# Redesigning a nanobody against a MAGE domain-containing protein from Ditrysia

Target: MSKRKSNKSIADVDVPDLKEAVIECVRFIVCREGSKIPIKRAEVVKHLETTCSTPSNLVNKVVLEANNTLKRVYGYKLIQIEKKSDPKYIIVLDEDCESLDSSTLDQDQRRLLISALLHIFMSGGPVKEDDMWMFLSEAGVLDENDYAGRKIMTKTFTRQMYLTYTKVGDGDMARTVFDWGQRATEELPKMYLLKKMAEAFEKSPDHWCEQYKAATEETGSNT

Starting nanobody, numbered sequentially along the chain: QVQLVESGGGLVQAGGSLRLSCAASGSTLNVLISGWYRQAPGKQRELVATIILVMGTMYADSVKGRFTISRDNAKNTVYLQMNSLKPEDTAVYYCRHLDLGIPDSFTYWGQGTQVTVSS

The predicted pose of the binder on its target:
């Protein structure tokens, strides 16, 4: 019995089954999470093209389905970092998941990061680099001469998007400031910080009135 | 292994002043938030004052204007200056340090120092 092969032109080719591409996308993302370095969209496109022959115009759909798998299986969500010409991805804990971040940061690095983020939060905005160094030294978290720790602040945490480290101003008045990075905003909501502090001091989160207002505005995006 | 040692308690007449100290000892202590608590006989422990790393202070309403919390990072010591003391301030005073981490927050308590205010 001769079974005719489907006569398909380029215009008639069905979209391939994306299940294998989604699985590979999830594997690619999860295998790189340990470094906390943002994954360039171009890397995802190339990887799926190379391993699954996935057309580049389907990558957005593959990534969307991969995000569903990341949420369901791993408790993560995928965040696209919106830069003009260089889109990147990070994964963060899904806010509906009770799992705490099992970060690759050691305990000292976590304390350093939390101290910096708390200082910025309590200061009401970006903190000048010199003020940050003075604060961390006064707090006993990072000595003034700990240049390796300063590199963690300016390079590692910046690359991982926990902090921003940006120059503001012109010429002789130029200063570099630290602020919250998008990974920190997604993983460490200000209301969560206040609730942990309130729990530890046996008070309500509004015990710190101005910070409570700021944290409420962060979580109350729709009225 | 962090230890907190309170000092400066004692007996004082109403209207007087005392300064409590809380010195932290041990290896690297990353103290971000410090607080003073008190517990009178037969009552629950209550928060008196908090300080977030030399930046912000908060006080219980019953002590506002009379008590001042401060911190000396060079000495790794937190202070509570208590002025215009009243018999109602009689309690054991405890210092507390919070090393805020996620997921691991660590709380350290002192052993307490007695403050007695006589009329």
């Amino acid at each position: 019995m001769s079974k005719r092969k489907s006569n398909k032109s380029i215009a008639d080719v069905d979209v391939p089954d994306l299940k294998e591409a989604v699985i590979e996308c999830v594997r690619f993302i999860v295998c790189r999470e340990g470094s906390k370095i943002p994954i360039k969209r171009a890397e995802v496109v190339k990887h799926l093209e190379t391993t699954c022959s996935t057309p580049s115009n389907l990558v957005n759909k593959v990534v969307l389905e991969a995000n569903n798998t990341l949420k369901r299986v791993y408790g993560y969500k995928l965040i696209q970092i919106e830069k003009k010409s260089d889109p990147k991805y990070i994964i963060v804990l899904d806010e509906d998941c009770e799992s705490l971040d099992s970060s690759t940061l050691d305990q000292d690095q976590r304390r350093l990061l939390i101290s910096a983020l708390l200082h910025i939060f309590m200061s009401g905005g970006p903190v000048k680099e010199d003020d940050m160094w003075m604060f961390l030294s006064e707090a006993g978290v990072l000595d003034e001469n700990d240049y390796a720790g300063r590199k963690i602040m300016t390079k590692t945490f910046t690359r991982q998007m926990y902090l921003t480290y940006t120059k503001v101003g012109d010429g002789d008045m130029a200063r570099t400031v630290f602020d919250w990075g998008q990974r920190a905003t997604e993983e460490l909501p200000k209301m969560y910080l206040l609730k942990k502090m309130a729990e530890a001091f046996e008070k309500s989160p509004d015990h710190w009135c101005e910070q409570y207002k700021a944290a409420t505005e962060e979580t109350g995006s729709n009225t | 292994q962090v230890q907190l040692v309170e000092s400066g308690g004692g007996l004082v007449q109403a209207g007087g002043s005392l300064r409590l100290s809380c010195a932290a000892s041990g290896s690297t202590l990353n103290v971000l938030i410090s607080g003073w608590y008190r517990q009178a006989p037969g009552k629950q422990r209550e928060l008196v004052a908090t300080i977030i790393l030399v930046m912000g202070t908060m006080y219980a309403d019953s002590v506002k204007g009379r008590f001042t919390i401060s911190r000396d990072n060079a000495k790794n010591t937190v202070y509570l200056q208590m002025n215009s003391l009243k018999p109602e301030d009689t309690a054991v005073y405890y210092c507390r340090h919070l090393d805020l981490g996620i997921p691991d927050s660590f709380t350290y308590w002192g052993q307490g120092t007695q403050v007695t205010v006589s009329s």

All structures and binding effects were computed rather than measured.

## Variant 1

The first variant was I52R+L100I+I102A+F106L. Binder I52 lay against target M122, while I102 touched target I114 and L188 and hydrogen-bonded through its backbone to R110. Binder L100 grazed the target, and F106 had no steady partner. The predicted verdict was a loss. No reliable pose emerged, although charging one hydrophobic contact and shrinking another may have been costly.

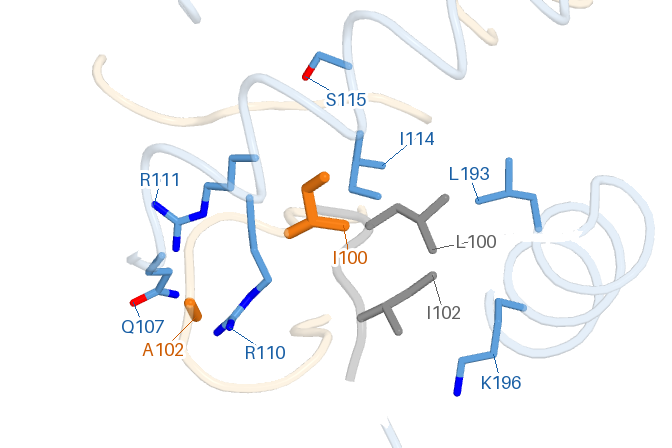
L100I and I102A overlaid on the parent's pose near target R110, I114 and K196, with old side chains gray, new ones orange and target residues blue. These views use one predicted model apiece and draw its polar contacts as dashes; some don't hold up in repeat predictions, and the text doesn't count them.

## Variant 2

In N30W+L53I+I102N, the outgoing residues had touched target V141 (N30), F135 and A139 (L53), and R110, I114 and L188 (I102). The combination was a likely setback. Its placement was uncertain, but polar asparagine may have been a poor partner for target I114 and L188.

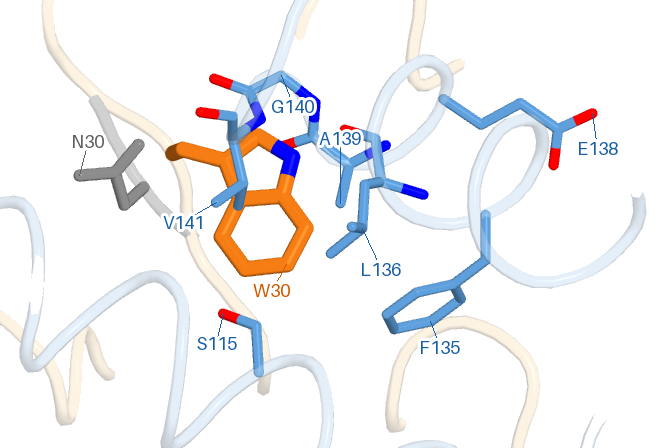
N30W overlaid on the parent's pose near target F135, A139 and V141.

## Variant 3

I52L+G101T altered the CDR2 contact with target M122 and a CDR3 glycine with no steady partner. The expectation was stronger binding, and this variant became the parent. In a shifted pose, binder L52 brushed target L118, M197 and F201, and T101 met R110 and I114. The added packing perhaps outweighed the loss of binder D99's salt bridge to target R111 and I102's bond to R110.

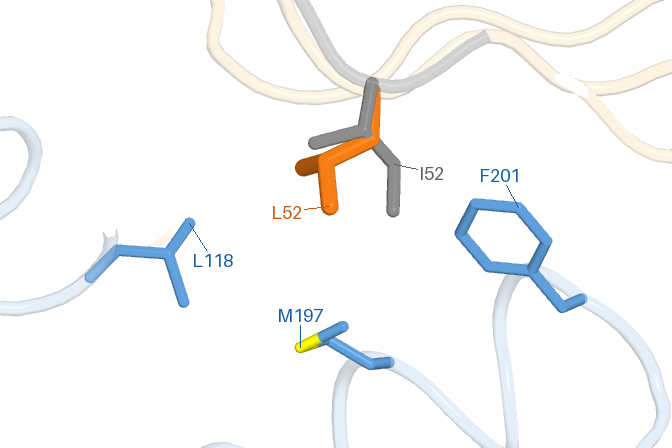
I52L beside target L118, M197 and F201, with the old binder overlaid on the new pose.

## Variant 4

Next came N30E+T50R+M55F+S105D. Binder N30 had touched target R111, T50 had touched F201, M55 had rested on L118, M122 and F135, and S105 had grazed K196. These edits were predicted to weaken binding greatly. The pose was unresolved, though a long, charged arginine plausibly fitted badly beside the ring of target F201.

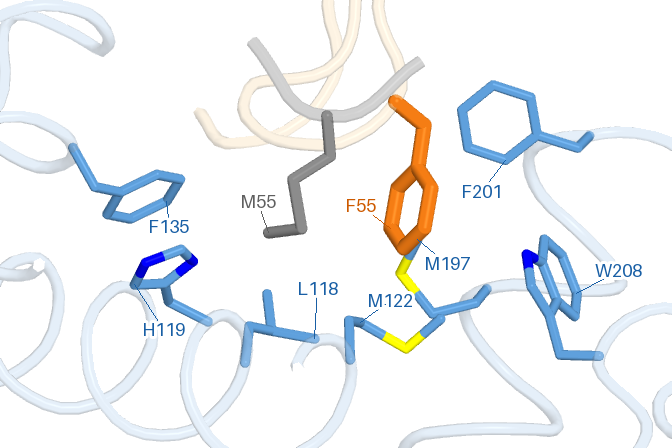
M55F among target L118, M122 and F135.

## Variant 5

L98H+L100T+S105A changed three CDR3 residues near target K196. L100 lay against it, while S105 and L98 skimmed it, the latter also reaching target A200. In the model, this variant performed worse than the parent. With no dependable pose, the contacts offered no explanation.

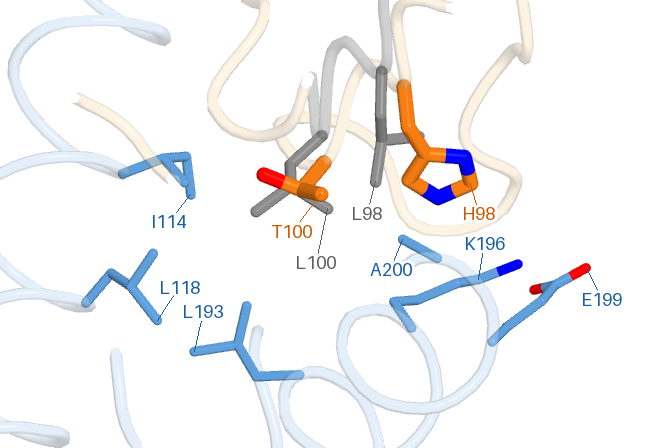
L100T and L98H near target K196, E199 and A200.

## Variant 6

G56M+L100I replaced a CDR2 glycine that lacked a steady contact and the leucine against target K196. The computed verdict was a large gain, and both edits were kept. Binder M56 reached target F201 and W208, while I100 retained K196. A flexible methionine covering two aromatic rings was the likelier cause, though neither edit was tested alone.

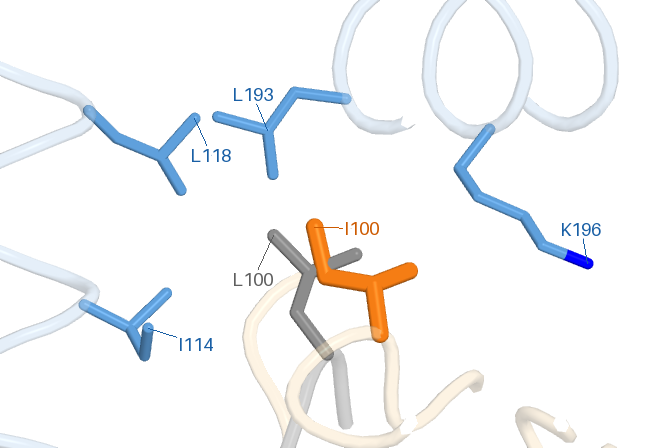
L100I near target I114, L193 and K196.

## Variant 7

Before L29F+I51L+I100N, binder L29 and I51 lightly touched target R111 and F201, respectively, and I100 rested on K196. The set was a likely step backward. F29 and L51 found no steady partners, N100 only brushed target I114, and binder N73 lost a hydrogen bond to A139. Asparagine probably suited the lysine's hydrocarbon stem less well than isoleucine had.

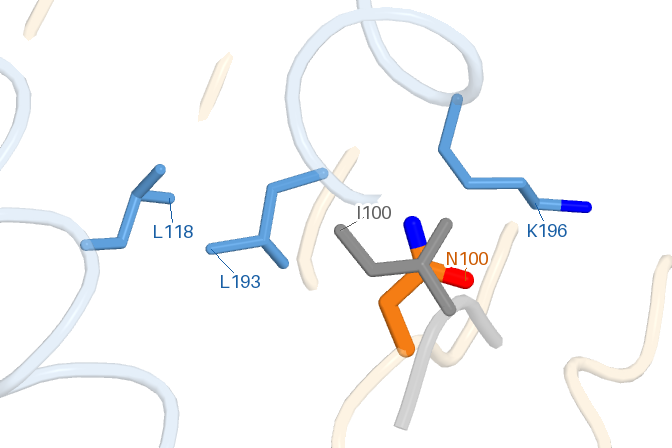
I100N near target L118, L193 and K196.

## Variant 8

I100Y+D104G revisited the contact with target K196 and removed an aspartate with no steady partner. Binding was expected to weaken sharply. The nanobody adopted a different pose, with Y100 against target H119 and M122 and G104 unengaged. The ring may have been too bulky for the original site.

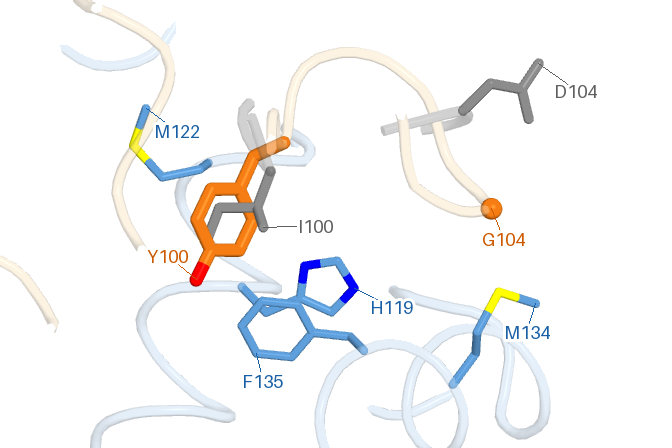
I100Y and D104G with target H119, M122 and F135, the old binder overlaid on the new pose.

## Variant 9

In P103L+S105T, the proline had touched target E98 and the serine had hydrogen-bonded to target K196. The pair was predicted to leave binding about unchanged and was not kept. Binder L103 skimmed target Y192 and T105 lost the bond, but a new contact between binder I33 and target F201 perhaps compensated.

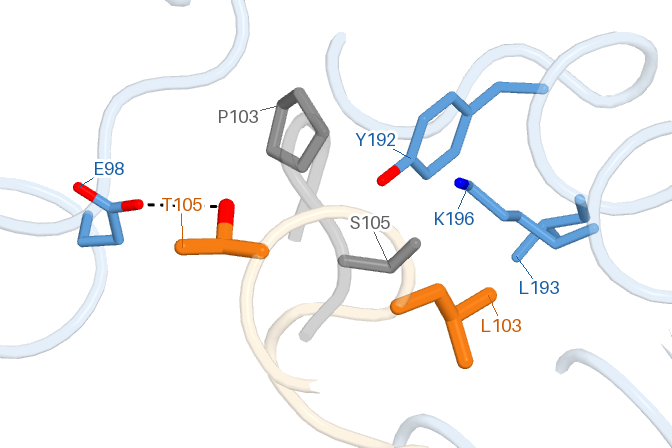
P103L and S105T near target E98, Y192 and K196, with the old binder overlaid on the new pose.

## Variant 10

L32S+T50V changed a leucine touching target I114 and a threonine that met F201 and hydrogen-bonded to the A200 backbone. The variant's predicted binding fell below the parent's. S32 lost its contact, and V50, lacking a hydroxyl, kept only F201. New packing by binder V31 and I33 apparently did not repay these losses.

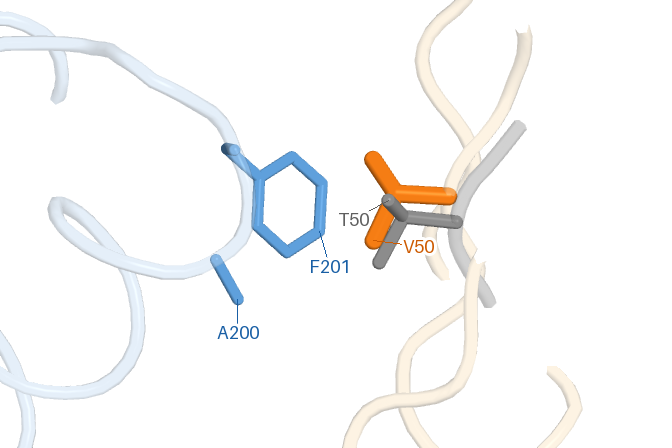
T50V beside target A200 and F201.

## Variant 11

M58D+L98F+D104G followed. Binder M58 had touched target F201, K203 and H207, L98 had grazed A200, and D104 had no steady partner. The modelled verdict was a gain, giving a new parent. D58 formed a salt bridge with target K203, F98 settled against A200, and the G104 backbone hydrogen-bonded to Y192 and K196. Any of these could have helped. D104G had also appeared in variant 8, suggesting that tyrosine caused the trouble there.

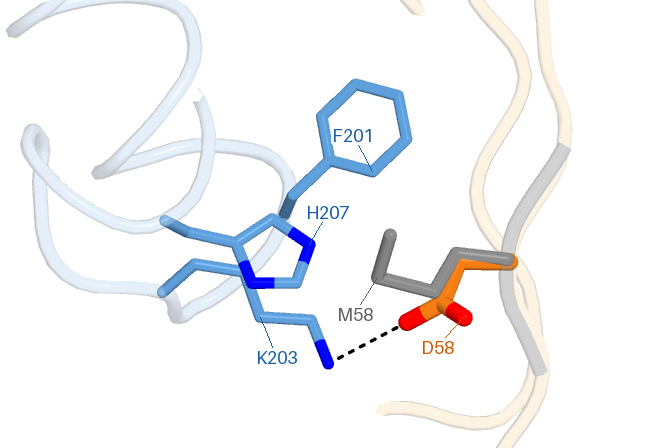
M58D near target F201, K203 and H207.

## Variant 12

L52V+I102Q altered a leucine against target F201 and an isoleucine whose backbone bonded to target Y192. The pair was probably a severe setback. V52 kept F201, but Q102 lost the bond and only brushed R110, while binder M55 left target L118 and H119. As with asparagine earlier, a polar side chain may have suited position 102 poorly.

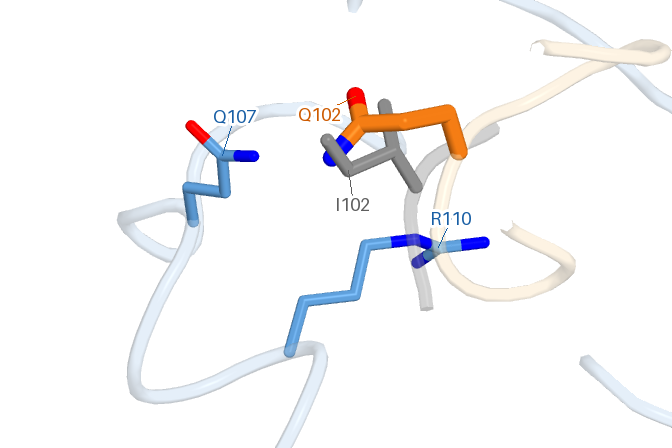
I102Q near target Q107 and R110, with the old binder overlaid on the new pose.

## Variant 13

N30G+V31I+L53S+I102W spanned all three CDRs. Binder N30 had touched target R111, L53 had touched S115, I102 had bonded to Y192, and V31 had no steady partner. Stronger binding was expected, and all four edits were carried forward.

In a shifted pose, W102 lay against target L188, P189 and Y192, its backbone bonded to R110. Binder I31 reached target S115, L118 and F135, S53 touched F135, and the G30 backbone bonded to R111. Broader hydrophobic coverage by W102 and I31 was a plausible reason.

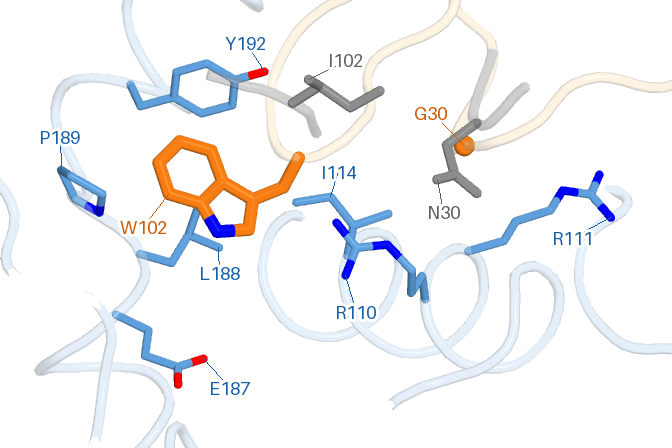
I102W and N30G near target R110, R111, L188, P189 and Y192.

## Variant 14

Before I33W+L52I+T101Y+P103N, binder I33 touched target A200 and F201, and L52 touched F135, M197 and F201. The T101 backbone bonded to target Y192, and P103 grazed R110 and Y192. Binding was predicted to weaken markedly, so the parent stood.

The pose shifted, with W33 adding target M197, Y101 keeping its bond and N103 meeting S99. However, I52 lost F135 and only skimmed M197 and F201, and binder M56 left F201. Tryptophan's bulk or isoleucine's branching may have disrupted this hydrophobic cluster.

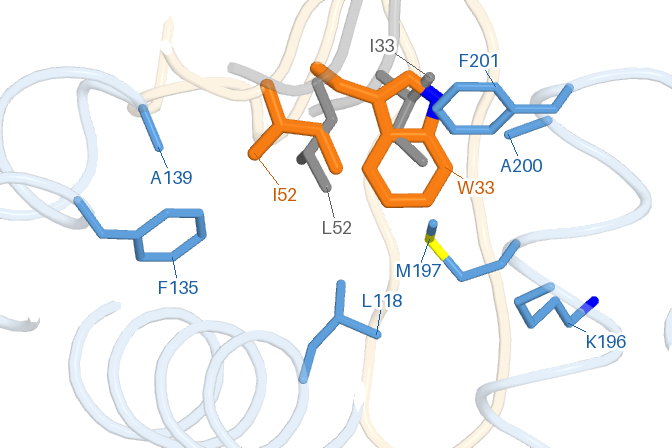
I33W and L52I near target F135, M197, A200 and F201.

## What the target favors

Variant 13 was the best overall, with a confidently modelled interface and predicted binding far better than the starting design's.

Final nanobody: QVQLVESGGGLVQAGGSLRLSCAASGSTLGILISGWYRQAPGKQRELVATILSVMMTDYADSVKGRFTISRDNAKNTVYLQMNSLKPEDTAVYYCRHFDITWPGSFTYWGQGTQVTVSS

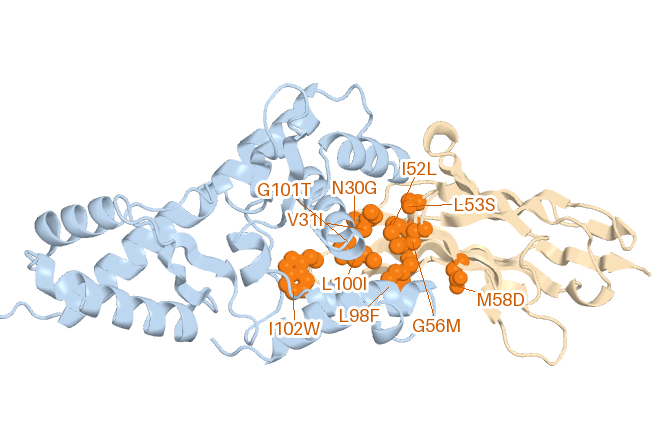
The final complex, with the target pale blue, the binder pale orange and side chains differing from the start as orange spheres.

Because edits always came in groups, individual preferences remained inferences. The predictions favored hydrophobic cover for target L118, M122, F135 and F201, supplied by binder I31, I33, L52 and M56. In CDR3, they favored aromatic F98 against target A200, aliphatic I100 against K196, and large W102 against L188, P189 and Y192.

Polar contacts completed the predicted interface. Binder D58 paired with target K203, R96 bonded to the A200 backbone, and the backbones of G30, T101, W102 and G104 bonded to R110, R111 or Y192.

The predictions argued against variants with small or polar residues at binder positions 100 and 102, tyrosine at 100, tryptophan at 33, or replacements for T50 and L52.